# Redesigning a minibinder against an Aureispira ankyrin repeat domain-containing protein

Target, an ankyrin repeat domain-containing protein from an unclassified Aureispira (possibly a single domain): MASNLTSYNLVIHALRQGSTIDWIKLAKKIHDFPNGCDALIGRRWITNAIDCGSFQSVVWMLSQEVDLNFVDEEGYSVLHSCIDRYLPSKYTIMQLLIDYNAPIDIGTKEHQLAVNGWSPLHMAVARKDIQAVRLLLKNGANTTLRTCIDNYATAREEARYYGYLDIAALL

Starting binder: MEKDFTVETSFRISDGKRVARVEGRSLDGESRKIRDYVLKSEKQKRALQKALNEAYAKAPDLHEKHVRLLLAVKEILK

Predicted structure:
């Protein structure tokens, strides 16, 4: 635990503040970086980078052809994680992930740790994030998918339920 | 500059399941981070509330708060 936390924090610091030289050195030193999971909480390093890393760290990791075709233990794909990114370049990263073929219509199944049943489009609606909604629609997000919990609803039905009429009008 | 966040937890029954919703919301209201967890017992509910308080009280930023919460949730929901 303590050594895993120290190694985790070292990589996170490099993702936040480092450069290509730092990431290349880490990739030689840490077997599961960049295309695996951290040893602390078991998250994919790309997910960690999307959550707290610089834009350049995400670009570099994508250049390493890391796997984007996954759903984590919380039911989150890379697009779900990006919708929850509070740091700069969120929407640029969303489009970049899509350009690298991140699955758009994923994550609607029940998962062990979290049970939202949301596609990225549902999640963008739940966050009242009209810019993410527009971006996902532009890229062909399926508006007919239904949640697997709560209202069993399309994204439009969720938007109307929450009173987000401007978002509902787009859907 | 790192936004300061508050956290709220709400509980509901959905399709027969106990669901905890953990919401992190920036003080300016422009950013939200929401997670839903399925709980199997009232004991798990109380454990989650305690872990959440400890994680959010001690961690310096939202990512670290989330990391600490995930570590606790994995142990709680084992």
């Amino acid at each position: 635990m303590a050594s895993n936390l120290t190694s985790y924090n070292l990589v996170i610091h490099a993702l936040r503040q480092g450069s290509t030289i730092d990431w290349i050195k880490l990739a030689k030193k840490i077997h599961d970086f960049p295309n695996g999971c951290d040893a602390l909480i078991g998250r994919r390093w790309i997910t960690n980078a999307i959550d707290c890393g610089s834009f350049q760290s995400v670009v570099w990791m994508l250049s390493q052809e890391v796997d984007l075709n996954f759903v984590d233990e919380e039911g989150y794909s890379v697009l779900h994680s990006c919708i929850d990114r509070y740091l700069p370049s969120k929407y640029t990263i969303m489009q970049l992930l899509i350009d690298y073929n991140a699955p758009i219509d994923i994550g609607t199944k029940e998962h062990q740790l979290a049970v939202n049943g949301w596609s990225p489009l549902h999640m963008a609606v739940a966050r009242k994030d009209i810019q993410a909604v527009r971006l996902l629609l532009k890229n062909g997000a399926n508006t007919t998918l239904r949640t697997c919990i709560d209202n069993y609803a399309t994204a439009r039905e969720e938007a109307r339920y929450y009173g987000y009429l401007d978002i509902a009008a787009l859907l | 500059m790192e936004k300061d966040f508050t956290v709220e937890t709400s509980f509901r029954i959905s399709d027969g399941k106990r669901v905890a919703r953990v919401e992190g919301r920036s003080l300016d209201g422009e950013s939200r981070k929401i997670r839903d967890y399925v709980l199997k017992s009232e004991k798990q509910k109380r454990a989650l509330q305690k872990a959440l308080n400890e994680a959010y009280a001690k961690a310096p930023d939202l990512h670290e708060k989330h990391v600490r919460l995930l570590l606790a949730v994995k142990e709680i929901l084992k």

All structures and effects on binding described here were computed rather than measured.

## Round 1: H63Q/L70R

In the binder's second helix, His63 hydrogen-bonded to target Tyr8 and Asp51 and packed against Asp51 and Cys52, while Leu70 rested on target Arg43 and Glu74. The prediction flagged H63Q/L70R as probably indistinguishable from the starting design, which remained the current lead.

Gln63 kept the Tyr8 and Cys52 contacts but lost Asp51, and binder Asp61 lost its salt bridge to target Arg16. Arg70 paired with Glu74 but sat near the like-charged Arg43. Gains and losses may have cancelled.

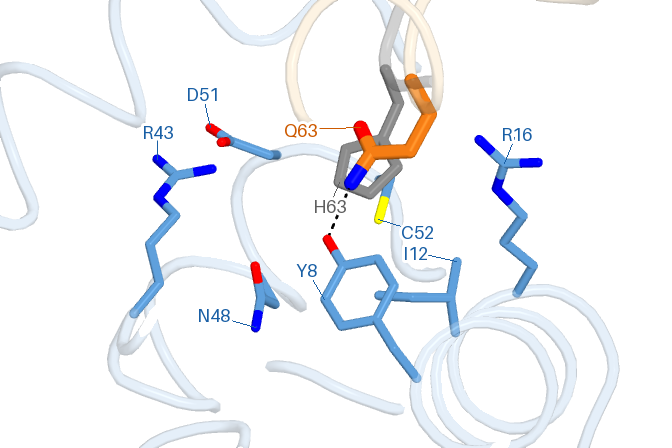
H63Q near target Tyr8, Asp51 and Cys52, with the old side chain gray, the new one orange and target residues blue. Dashes in these pictures mark polar contacts in a single prediction; the description keeps to bonds found in a majority of the models.

## Round 2: T9V/D15N/L52S

Binder Asp15, in a loop, hydrogen-bonded to target Tyr152; Thr9 (first strand) and Leu52 (first helix) made no steady target contact. For this variant, predicted affinity improved greatly, and it became the current lead.

Asn15 kept the hydrogen bond, packed against Tyr152 and added a bond to the target's Cys148 backbone. An amide can donate hydrogen bonds, and removing a negative charge near target Asp150 may also have helped. Val9 and Ser52 made no steady contact, although their contribution could not be separated. Elsewhere, binder Arg32 gained a backbone hydrogen bond to target Tyr86, and binder His63 packed against target Asn48.

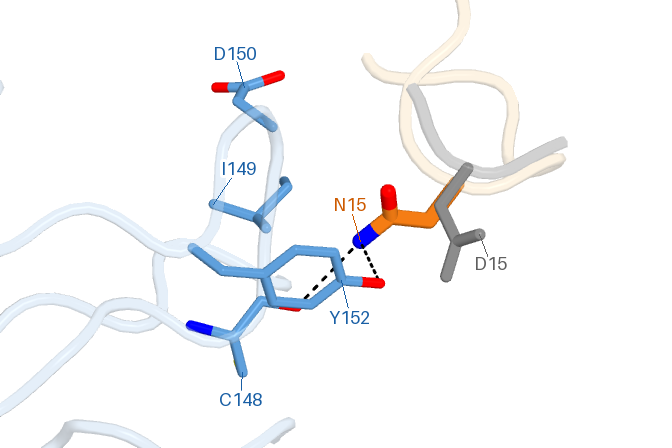
D15N beside target Cys148, Asp150 and Tyr152.

## Round 3: N15H/R35M/V38D

Binder Asn15 held target Cys148 and Tyr152. On the third strand, Arg35 formed salt bridges with target Glu74 and Asp84 and hydrogen-bonded to Tyr76, while Val38 packed against target Val115. Predicted binding deteriorated sharply, and the substitutions were discarded.

No reliable bound arrangement emerged. Methionine cannot form salt bridges, and aspartate put a charge against a hydrophobic patch; either, or the bulkier His15, could have been responsible.

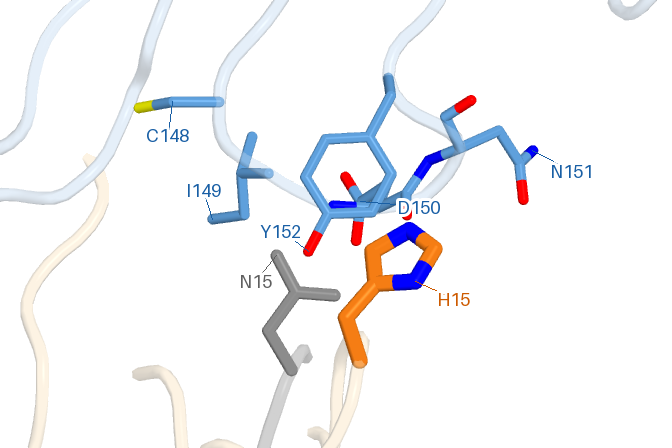
N15H overlaid on the earlier design's pose, near target Cys148, Asp150 and Tyr152.

## Round 4: H63F/V73L

Binder His63 bonded to target Tyr8 and Asp51, whereas Val73, on the same helix, only grazed target Leu113. The variant was expected to show much weaker binding than the current lead and was dropped.

Its position on the target was uncertain. Phenylalanine lacks the hydrogen-bonding groups that histidine and glutamine share, a plausible cause, though Leu73 was not tested alone.

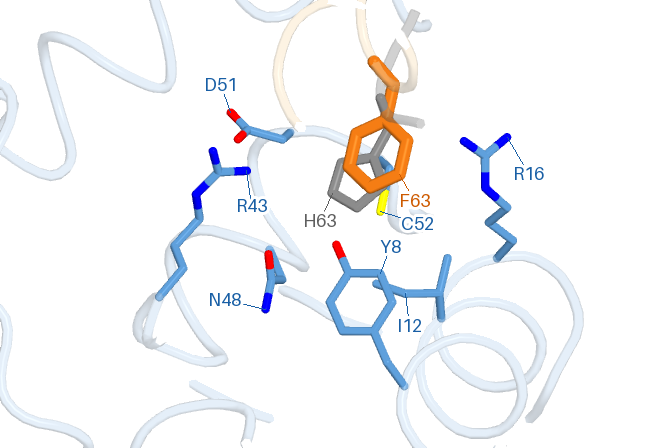
H63F among target Tyr8, Asn48, Asp51 and Cys52.

## Round 5: N15L/R35K/V38A

These substitutions replaced binder Asn15 (at target Cys148 and Tyr152), Arg35 (at Glu74, Tyr76 and Asp84) and Val38 (at Val115). Introducing them gave far looser predicted binding, and the current lead stood.

The complex could not be modelled with confidence. Leucine has no side-chain hydrogen bonds to offer, alanine covers less surface, and lysine, though positive, may not span several partners as arginine's broad guanidinium group can.

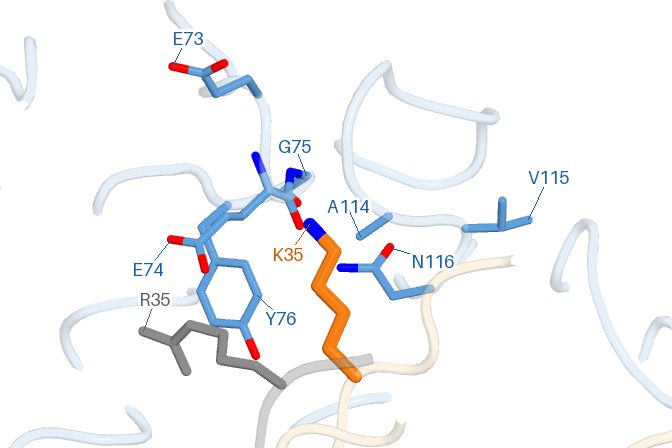
R35K overlaid on the earlier design's pose, near target Glu74 and Tyr76.

## Round 6: R12L/S31N/D61N

Binder Arg12 (first strand) and Asp61 (a loop) formed salt bridges with target Asp150 and Arg16, respectively; Ser31 (third strand) lay against target Tyr86. Carrying these substitutions, the binder was predicted to attach far less firmly, so none was kept.

No dependable pose was found. Both charge pairs had been removed, but the Arg16 pair had also vanished in round 1 without evident cost, making Leu12 or the larger Asn31 likelier suspects.

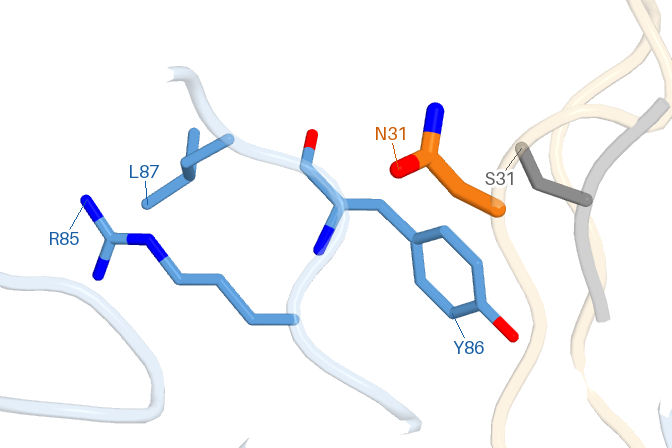
S31N overlaid on the earlier design's pose, beside target Tyr86.

## Round 7: S14Y/R32M/K33I

On the binder's first strand, Ser14 hydrogen-bonded to the side chain and backbone of target Asp150 and touched Ile149. On the third, Arg32 bonded through its backbone to target Tyr86, and Lys33 paired with target Asp51. The model flagged this variant as probably looser than the current lead, which was retained.

Met32 kept the backbone bond and packed against target Arg127, while Ile33 traded the salt bridge for packing on Tyr86. Tyr14 still bonded to Asp150, but no longer to its backbone. Binder Arg12 and Asn15 lost target Asp150 and Tyr152, respectively, suggesting that the large ring disturbed its neighbours.

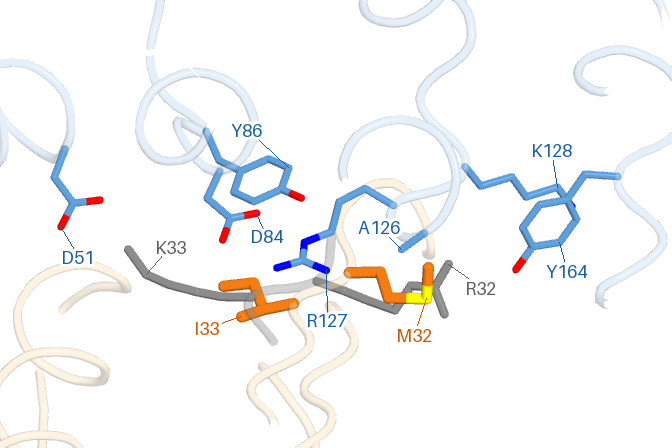
R32M/K33I near target Asp51, Tyr86 and Arg127.

## Round 8: L62F/L70Y

In the binder's second helix, Leu62 lightly brushed target Tyr86, and Leu70 packed against target Arg43 and Glu74. For L62F/L70Y, computed affinity declined steeply, and the pair was rejected.

Phe62 packed against Tyr86. Tyr70 left Arg43, packed against target Ile41, Glu74 and Leu113, and hydrogen-bonded to Glu73. Binder His63 lost target Asn48. The rings may have shifted the helix, but these contacts did not explain so large a decline.

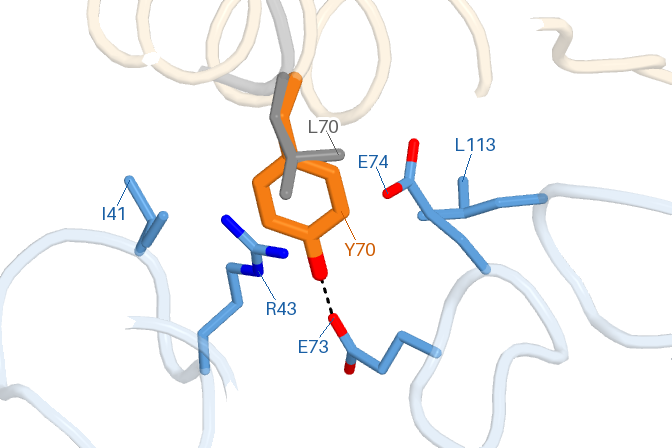
L70Y among target Ile41, Arg43, Glu73, Glu74 and Leu113.

## Round 9: R32M/D61N

Binder Arg32 made its backbone bond to target Tyr86, and Asp61 paired with target Arg16. After R32M/D61N, modelled binding deteriorated greatly, leaving the current lead in place.

Met32 packed against target Arg127, this time without the Tyr86 bond, and Asn61 had no steady partner. Binder His63 lost its packing against target Asn48 and Asp51, and binder His66 its hydrogen bond to target Glu74. The second helix seemed less well seated, though neither substitution could be singled out.

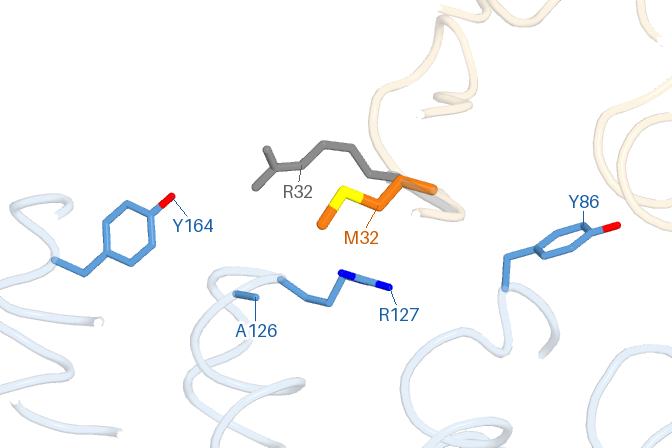
R32M near target Tyr86, Ala126 and Arg127.

## Round 10: S14F/K33L/V38A

Binder Ser14 bonded to target Asp150, Lys33 paired with target Asp51, and Val38 covered target Val115. This variant was predicted to bind much more weakly than the current lead and was set aside.

It could not be placed reliably on the target. Hydrophobic side chains now faced both aspartates, and Ala38 offered less packing, so several losses probably combined.

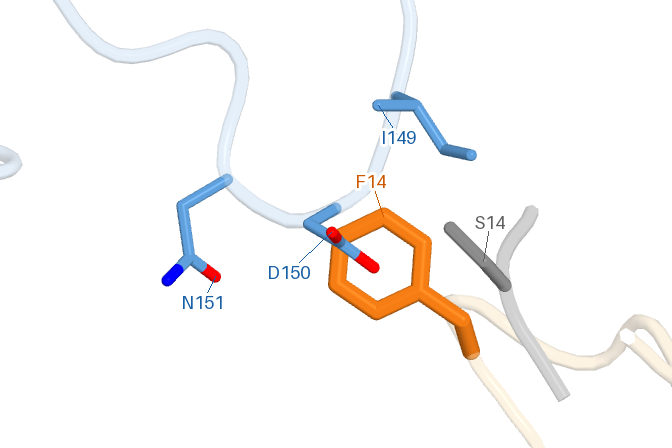
S14F overlaid on the earlier design's pose, beside target Ile149 and Asp150.

## Round 11: H63Y/L71V

In the binder's second helix, His63 sat among target Tyr8, Asn48, Asp51 and Cys52, and Leu71 packed against target Ile41. With H63Y/L71V introduced, the calculation indicated far looser binding, and the current lead was unchanged.

Again no trustworthy complex emerged. Tyrosine can hydrogen-bond but may have been too large for this site, while the shorter valine may have fallen short of Ile41.

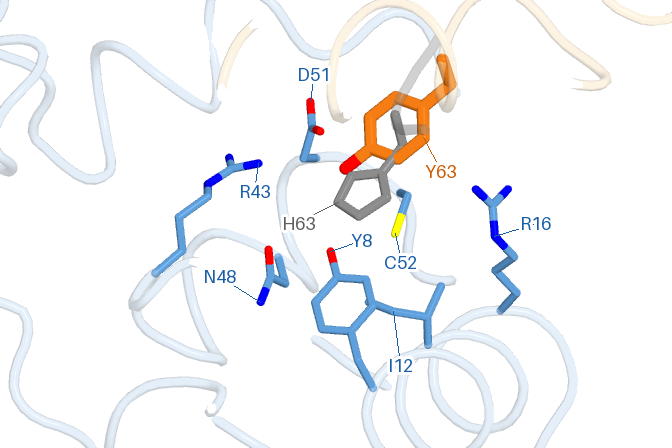
H63Y overlaid on the earlier design's pose, near target Tyr8, Asn48, Asp51 and Cys52.

## Round 12: R12K/S14K/R32M

Binder Arg12 and Ser14 both engaged target Asp150, while the Arg32 backbone bonded to target Tyr86. Carrying R12K/S14K/R32M, the binder was expected to attach much less firmly, and the variant was abandoned.

Its binding mode was unresolved. Lysines complement Asp150 in charge, so fit at this loop may matter more than charge alone, although Met32 could also have contributed.

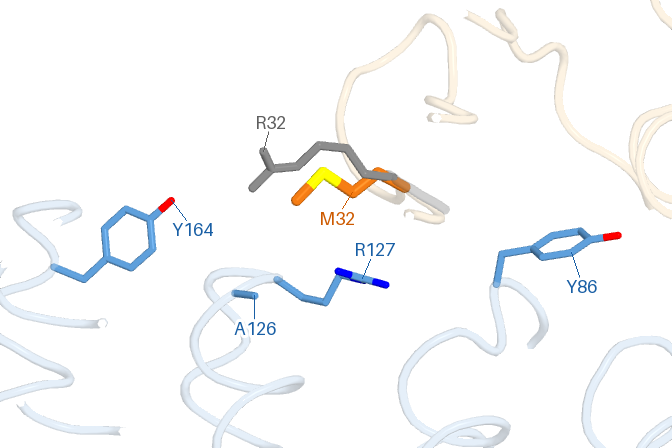
R32M with target Tyr86, Arg127 and Tyr164.

## Round 13: E8D/Q49L

Neither binder Glu8, on the first strand, nor Gln49, on the first helix, touched the target steadily. The prediction flagged E8D/Q49L as probably tighter than the current lead, which it replaced.

Asp8 and Leu49 likewise made no steady contact, and binder Ile34 lost a backbone hydrogen bond to target Arg127. The contacts did not explain the gain; an effect on the binder's own fold was possible.

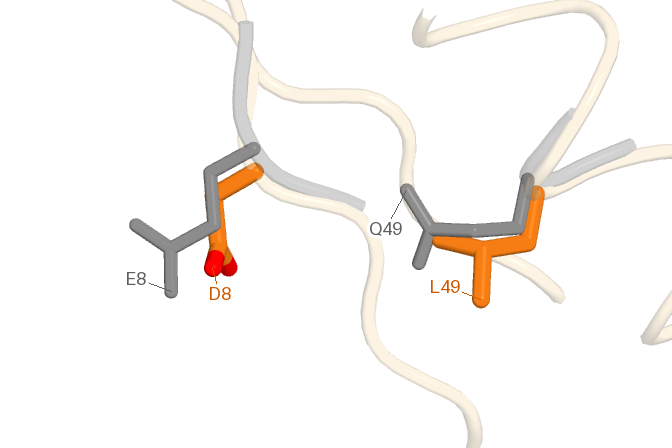
E8D/Q49L, with no target residue close enough to be drawn.

## Round 14: L62I/L71D

In the binder's second helix, Leu62 now packed against target Tyr86, and Leu71 against target Ile41. For L62I/L71D, predicted affinity declined sharply, and neither substitution was adopted.

No convincing pose was obtained. Aspartate would be costly to bury against Ile41, and the β-branched isoleucine may have suited the helix less well than leucine.

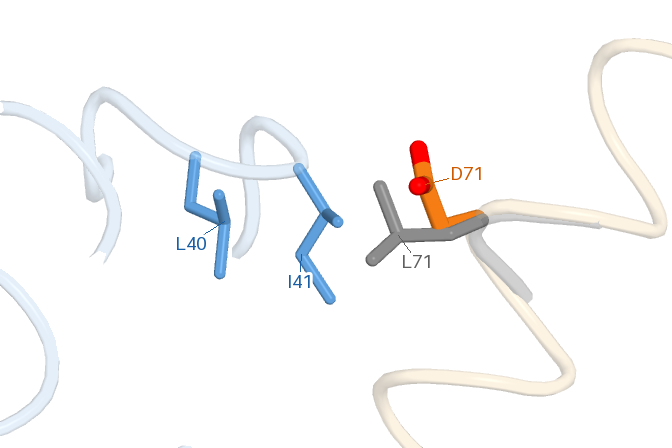
L71D beside target Leu40 and Ile41.

## Round 15: S14H/V38M

Binder Ser14 bonded to target Asp150. Val38 packed against target Ala114 and Val115 and made a backbone-to-backbone hydrogen bond with Leu113. Modelled binding after S14H/V38M deteriorated greatly, and the current lead was kept.

His14 preserved the Asp150 bonds and added packing, but binder Asn15 lost its bond to target Cys148. Met38 retained only Val115, and binder Arg32 lost a backbone bond to target Arg127. The larger side chains probably pushed nearby backbones out of alignment.

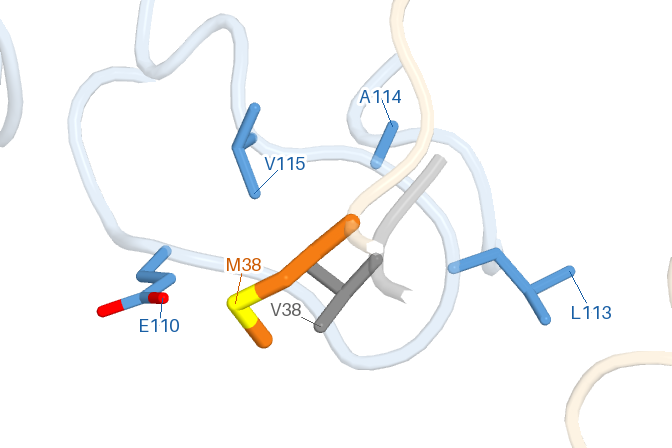
V38M near target Leu113, Ala114 and Val115.

## The final design and what the target favors

The best design carried T9V/D15N/L52S and E8D/Q49L. It was predicted to bind far better than the starting design, with a confidently modelled interface.

Final binder: MEKDFTVDVSFRISNGKRVARVEGRSLDGESRKIRDYVLKSEKQKRALLKASNEAYAKAPDLHEKHVRLLLAVKEILK

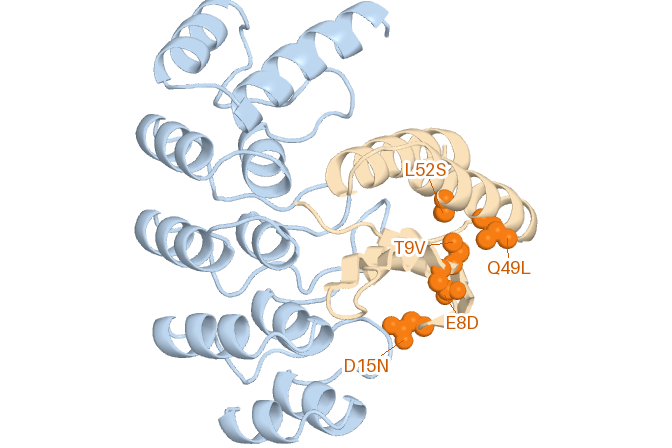
The final complex, with the target pale blue, the binder pale orange and side chains differing from the start as orange spheres.

Because substitutions always came in groups, preferences at single positions remained inferences. At the target's Cys148–Asp150 loop, the predictions favored binder Arg12, a small hydroxyl at position 14 and a neutral amide at 15. On the binder's third strand, they favored Arg32 near target Tyr86 and Arg127, Lys33 opposite Asp51, Arg35 between Glu74 and Asp84, and a compact valine at 38 against Val115.

On the binder's second helix, they favored a moderately sized hydrogen-bonding residue at 63, histidine or perhaps glutamine, facing target Tyr8 and Asp51. Leucines suited positions 62, 70 and 71, against target Tyr86, Arg43/Glu74 and Ile41, respectively, although arginine appeared tolerable at 70.

The predictions disfavored larger residues at binder position 14, bulky aromatic rings at 62, 63 and 70, aspartate against the target's hydrophobic patches, and hydrophobic replacements for the basic residues that paired with its acidic side chains.